Scientist: The target is a DNA-binding XRE family transcriptional regulator from Bacillales.

Target sequence: MSLGSTISKKRKSLKLSQEYVAEQLGVSRQAVSKWEKNQSEPSTLNLIKLADLFDSDIGELVSPSDNAEEQKDAKTQLDRGQKDIKM

Starting minibinder: MSESESEEEEMEEIIRRHARMRARRALRRARRERGGKLTRKDRRDLYQDFLEFLKNNRGFSDSQLFRALRIAMEIVKELQ

Predicted structure:
Amino acid sequence: MSLGSTISKKRKSLKLSQEYVAEQLGVSRQAVSKWEKNQSEPSTLNLIKLADLFDSDIGELVSPSDNAEEQKDAKTQLDRGQKDIKM
Amino acid sequence: MSESESEEEEMEEIIRRHARMRARRALRRARRERGGKLTRKDRRDLYQDFLEFLKNNRGFSDSQLFRALRIAMEIVKELQ
């Protein structure tokens, strides 16, 4: 399941609007919408704020093994971005 | 950046040292004040403060912050 889908599911399960989430994080509603559509990714600090807002363990938003379940979303941002730069 | 391996090892060492120090301090406070373990909020506050420190004082990129977060989570789980 993608990070955006996970965010969408948690938000809907708590019956929170995208606008409320955006307001609590200090971002635009459009940014939240883009995250949920996988058109952009929240920063690592925003992930922590999301976990706080959802009263969830941060591990539910980030995989302990980030190459396993979240690999498609973070694949360029994480290890490969750093390791590939010199090529 | 071929020398990045040494820098990555140094970076990880810094992350682990600071994460462990901060986690132990938070845990000692929780035990002293509440007689218990870190709450979910305690852990999130710990991570946020730690990552803000790394970003502001060490210039960590978001990918480095993400790695640091995962390492900190491992350490907290180990120490409970």
């Amino acid at each position: 399941m993608s990070l955006g889908s996970t965010i969408s599911k948690k938000r809907k399960s708590l019956k929170l609007s995208q606008e409320y989430v955006a307001e609590q994080l200090g971002v635009s509603r459009q940014a939240v919408s883009k995250w949920e559509k996988n058109q952009s990714e929240p920063s690592t600090l925003n992930l922590i704020k999301l976990a706080d807002l959802f009263d969830s363990d941060i591990g539910e938003l980030v995989s302990p093994s980030d190459n396993a379940e979240e690999q498609k979303d973070a694949k360029t941002q994480l290890d490969r971005g750093q390791k590939d730069i010199k090529m | 950046m071929s020398e990045s391996e040494s820098e990555e090892e140094e970076m990880e060492e810094i992350i682990r040292r600071h994460a462990r120090m901060r986690a132990r301090r938070a845990l000692r406070r929780a035990r002293r004040e509440r007689g218990g373990k870190l709450t979910r909020k305690d852990r999130r506050d710990l991570y946020q403060d730690f990552l803000e420190f790394l970003k502001n004082n060490r210039g960590f990129s978001d990918s480095q912050l993400f790695r640091a977060l995962r390492i900190a989570m491992e350490i907290v789980k180990e120490l409970q």

Colleague: All the structures and outcomes here are computed predictions, untested by experiment.

Scientist: The first round makes R40Y and L69Y in the binder. R40 lies against target D55, S56 and D57, with a salt bridge to D55 and a hydrogen bond to its backbone, while L69 touches target T44. What happens?

Colleague: The calculation strongly disfavors the pair, and no reliable binding position emerges. Losing the charge at 40 or crowding position 69 could be responsible. The starting design remains the template, the best design so far, on which each round builds.

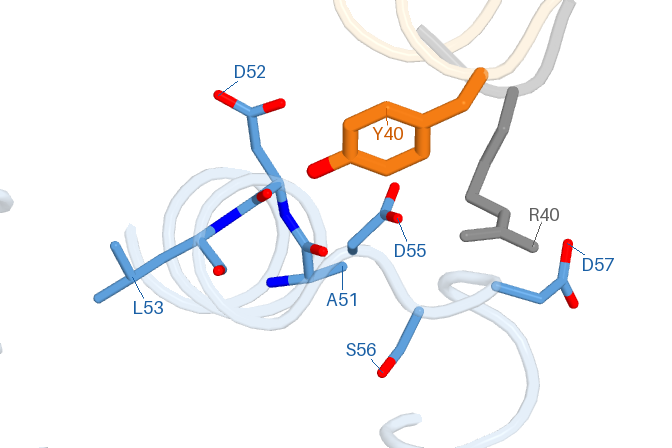
R40Y overlaid on the template's pose near target D55, S56 and D57, with the old side chain gray, the new one orange and target residues blue. Dashes in these pictures mark polar contacts in a single prediction; only those that persist from model to model count as bonds in the text.

Scientist: What about M1P with D62E? Binder M1 has no stable contact, but D62 touches target S43 and hydrogen-bonds to T44 through both side chain and backbone.

Colleague: The modelled interface deteriorates sharply. E62 keeps most of those contacts, but its own backbone no longer bonds to target T44, and binder F66 leaves T44 as the pose shifts. Glutamate's extra carbon may spoil a close fit, though the proline could also contribute.

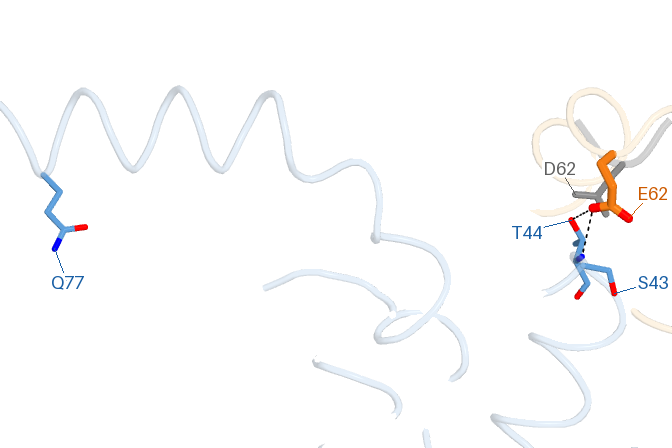
D62E beside target S43 and T44.

Scientist: Next come R44L, L51Y and Q64N. Binder R44 forms salt bridges with target D52 and D55, touches A51 and bonds to the S56 backbone. L51 rests on target T44 and L45, and Q64 has no steady partner.

Colleague: These are predicted to weaken binding. The binder sits differently, with L44 against target K49 and D52, and Y51 against L45 alone. Leucine cannot pair with the acidic patch, which plausibly explains part of the loss.

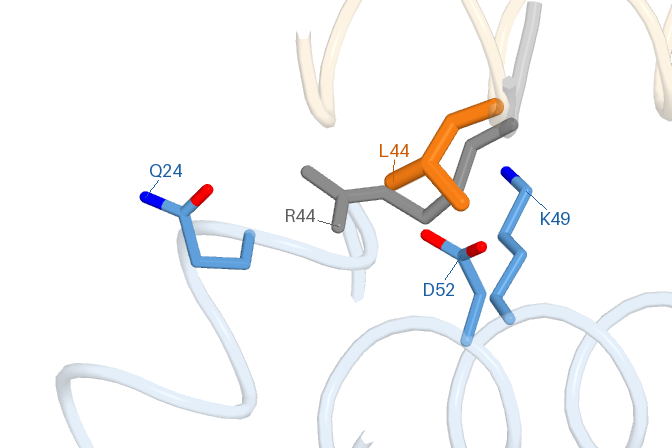
R44L near target K49 and D52, with the old binder overlaid on the new pose.

Scientist: And K41Y, F66I and R70M? Binder K41 makes no lasting contact, F66 touches target T44, L47 and V62, and R70 lies against target P64, bonding to its backbone.

Colleague: The set is predicted to be very harmful. The binder cannot be placed with confidence. Two contacts on its third helix change at once, so I can't single out either.

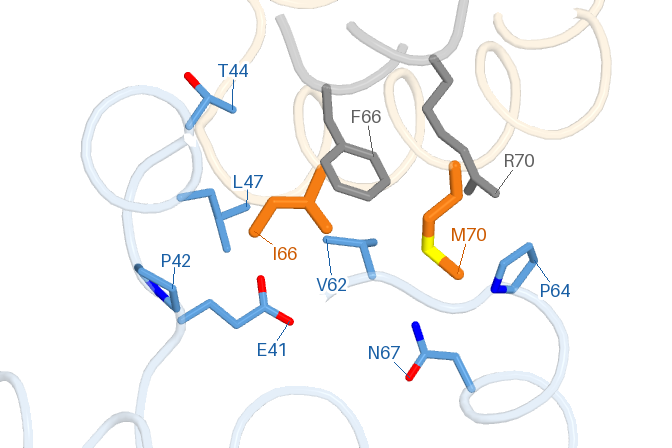
F66I and R70M with target T44, L47, V62 and P64.

Scientist: Suppose Q64N comes with F66H and L69G. That changes the noncontacting position again, along with two binder residues that touch target T44.

Colleague: The calculation disfavors it. H66 touches target L47 and hydrogen-bonds to E41 and the P42 backbone, while G69 only grazes V62. The binder's second helix gains contact with target I48, but binder D62 loses part of its hold on S43 and T44. The new polar bonds may not repay the lost hydrophobic packing.

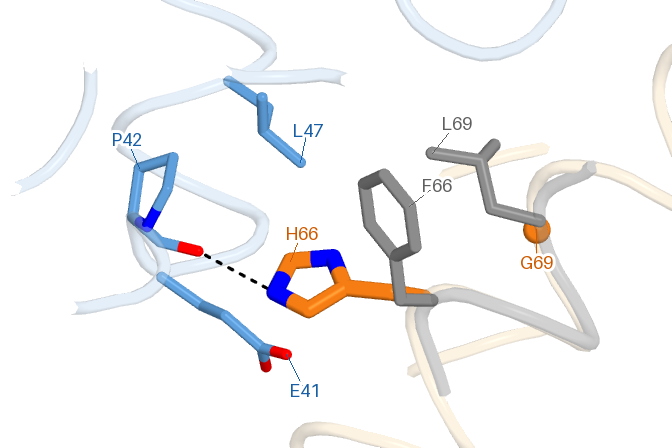
F66H and L69G near target E41, P42 and L47, with the old binder overlaid on the new pose.

Scientist: How about S63T, L65Y and R70L? Binder S63 has no regular partner, L65 touches target T44, and R70 holds target P64.

Colleague: Binding is predicted to weaken greatly, and no dependable pose remains. Tyrosine may be too bulky at 65, and leucine removes the charge at 70, but these effects aren't separated.

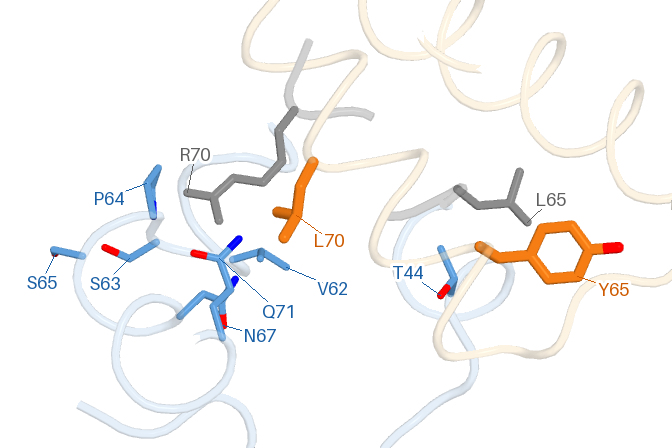
R70L and L65Y with target T44, V62 and P64.

Scientist: What does F66M do alone, replacing the ring that meets target T44, L47 and V62?

Colleague: The modelled interface improves, and this becomes the template. In a shifted pose, M66 keeps target T44 and V62, gives up L47, and hydrogen-bonds to T44 through its backbone. A flexible, unbranched hydrophobic side chain probably lets the helix settle better against T44.

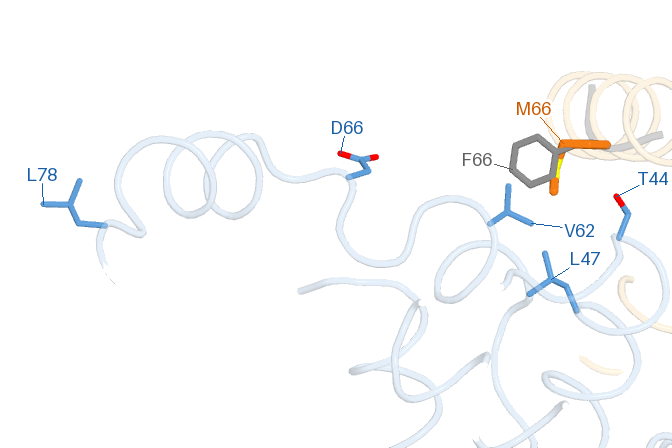
F66M among target T44, L47 and V62.

Scientist: From there, consider Q48D and M66Y. Binder Q48 only brushes target L45 and I48, and M66 has the contacts you just described.

Colleague: This pair is predicted to be harmful, so M66 stays. D48 remains marginal, while Y66 keeps the backbone bond and adds target L47 and Q71. Those contacts don't explain the decline. A rigid ring may fit less well, or aspartate may be poorly suited to its hydrophobic neighbors.

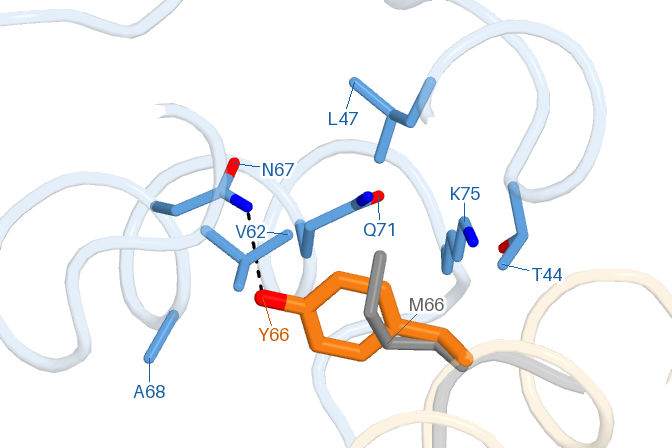
M66Y near target T44, L47, V62 and Q71, with the old binder overlaid on the new pose.

Scientist: What about R43K and L69E? Binder R43 forms a salt bridge with target D57, and L69 now touches target T44, I58 and V62.

Colleague: They are strongly disfavored by the calculation, leaving no trustworthy pose. Lysine keeps the positive charge, so I suspect the cost of burying glutamate on a largely hydrophobic surface, although it isn't tried alone.

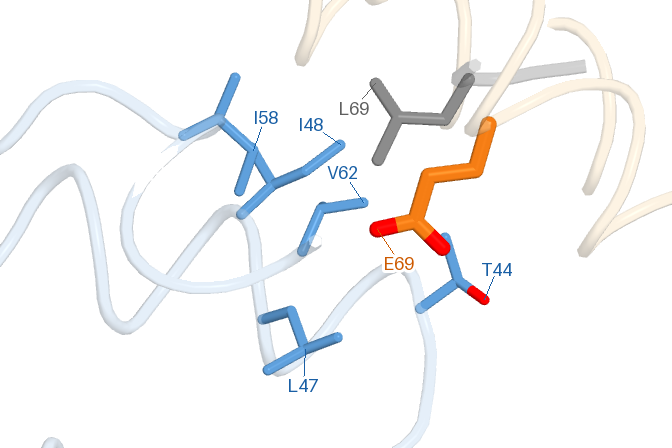
L69E overlaid on the template's pose near target T44, I58 and V62.

Scientist: Then K55D with R70M? Binder K55 skims target L45, while R70 now rests on target V62 and bonds to its backbone.

Colleague: The modelled interface deteriorates badly. The binder's D55 still hardly reaches L45, and M70 touches V62 without the hydrogen bond. Both replacements make the binder more negative, which may suit this acidic target surface poorly.

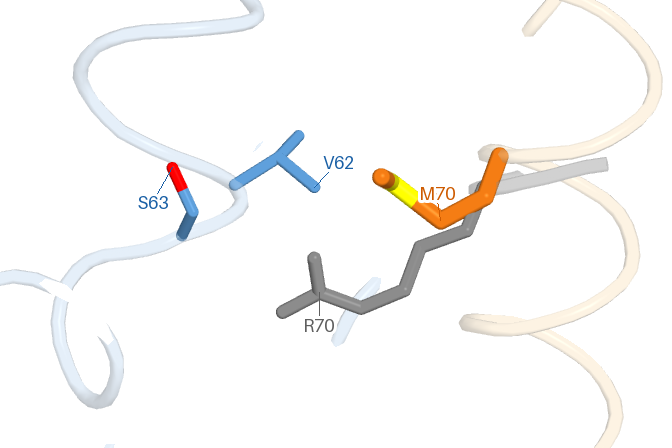
R70M beside target V62 and S63.

Scientist: What happens with E8F? Binder E8, on the first helix, has no steady target contact.

Colleague: It is predicted to weaken binding. The pose shifts, but F8 finds no partner either, so the contacts offer no explanation.

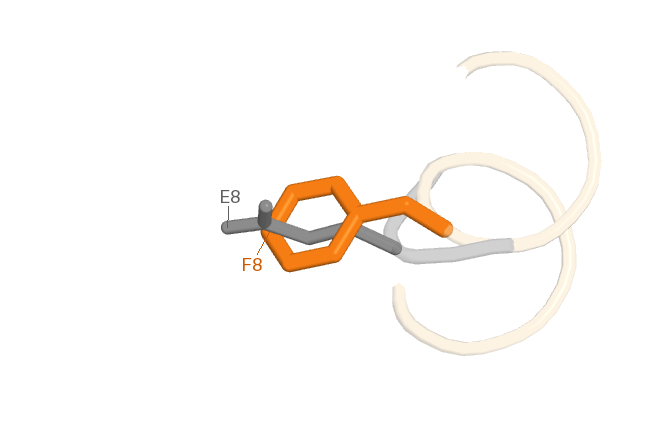
E8F with the old binder overlaid on the new pose and no target residue close enough to draw.

Scientist: Take R40F, Y47F and R70Y together. Binder R40 bonds to target D55 and touches S56 and D57, Y47 lies on target I58, and R70 bonds to target V62.

Colleague: The calculation disfavors them. F47 keeps I58, and Y70 keeps both the packing and the backbone bond at V62. F40 still touches S56 and D57 but loses D55. That missing salt bridge is a likely cost, though position 70 also loses its charge.

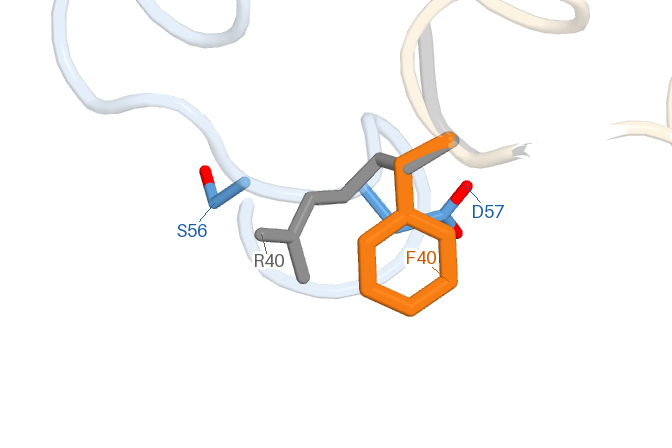
R40F near target S56 and D57, with the old binder overlaid on the new pose.

Scientist: And L65V alone, where the binder's leucine touches target T44?

Colleague: That is predicted to be very harmful, and the binder no longer has a convincing placement. Valine is shorter and branches next to the backbone, so it may both fall short of T44 and support the helix less well.

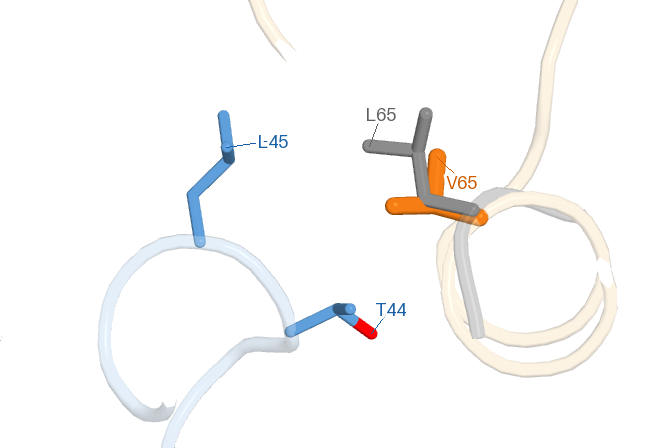
L65V overlaid on the template's pose near target T44 and L45.

Scientist: How do R34H and R70K fare? Binder R34 has no consistent contact, and R70 packs against target V62 and bonds to its backbone.

Colleague: They are predicted to strengthen binding, and both enter the template. K70 touches V62 without the hydrogen bond, and as the pose shifts, binder R44 loses target A51, D55 and S56. The contacts don't account for the gain. The bond at 70 does look dispensable, and positive charge may matter more, since every set with a neutral residue there is disfavored. All of those sets include other replacements, however.

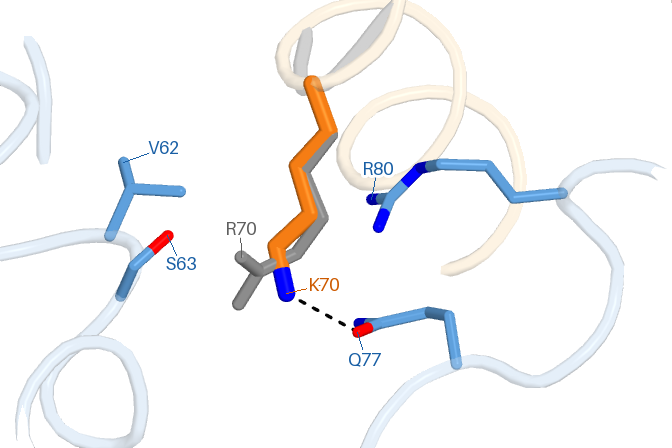
R70K near target V62 and S63, with the old binder overlaid on the new pose.

Scientist: What about E8H, Q48M and R67K? Binder E8 and R67 lack stable contacts, and Q48 just grazes target L45 and I48.

Colleague: The calculation favors this set, and all three are carried forward. The pose shifts and M48 packs against target I48, while H8 and K67 still have no steady partners. The added hydrophobic contact is a plausible reason, but no variant isolates it.

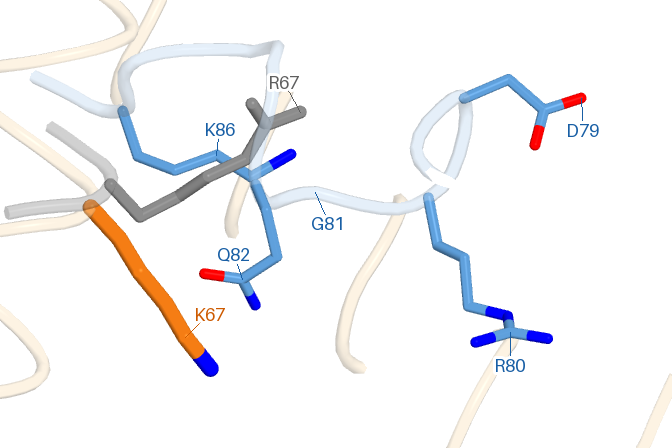
R67K with target D79, R80 and Q82.

Scientist: And I15T with L51K? Binder I15 makes no lasting target contact, and L51 lies against target L45.

Colleague: Predicted binding weakens greatly, with no reliable pose, so the template stands. Lysine puts a charge against a hydrophobic partner, and threonine might disturb the binder's own fold.

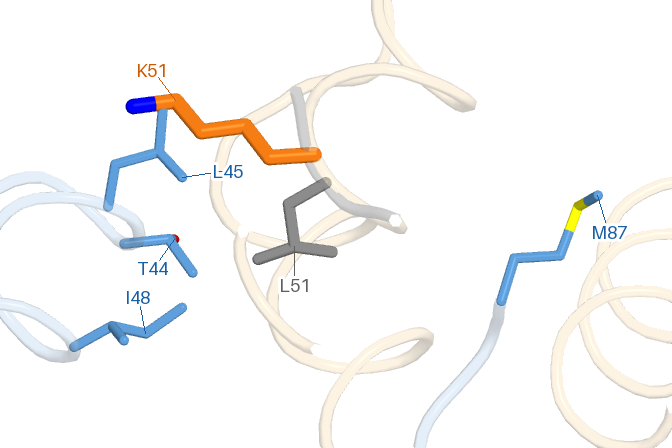
L51K overlaid on the template's pose near target T44, L45 and I48.

Scientist: Which design comes out best overall?

Colleague: The one carrying E8H, R34H, Q48M, F66M, R67K and R70K. The calculation strongly favors it over the start and models its interface with confidence.

Its sequence: MSESESEHEEMEEIIRRHARMRARRALRRARREHGGKLTRKDRRDLYMDFLEFLKNNRGFSDSQLMKALKIAMEIVKELQ

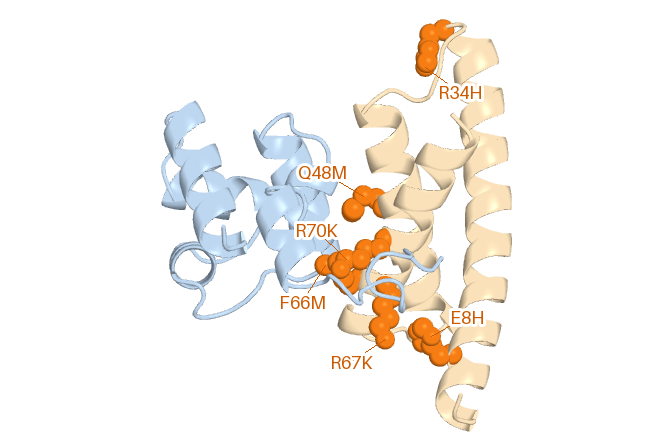
The final complex, with the target pale blue, the binder pale orange and side chains that differ from the start as orange spheres.

Scientist: So what does this target want from a binder?

Colleague: The predictions favor positive charges facing its acidic patch, with binder R40, R43 and R44 pairing with target D55, D57 and D52, respectively. Further along the second helix they favor hydrophobic packing: Y47 on target I58, M48 on I48 and L51 on L45, which binder E52 also touches.

On the third helix, they favor a short aspartate at 62 to hydrogen-bond with target T44, supported by leucines at 65 and 69 and a flexible methionine at 66. Binder M66, K70 and M73 cover target V62, with position 70 apparently best kept positive.

They argue most directly against shortening L65 to valine. With less certainty, because the replacements come in groups, they also argue against removing the charges at 40 and 44, lengthening D62, putting charges at 51 or 69, or crowding 65, 66 and 69 with aromatic rings.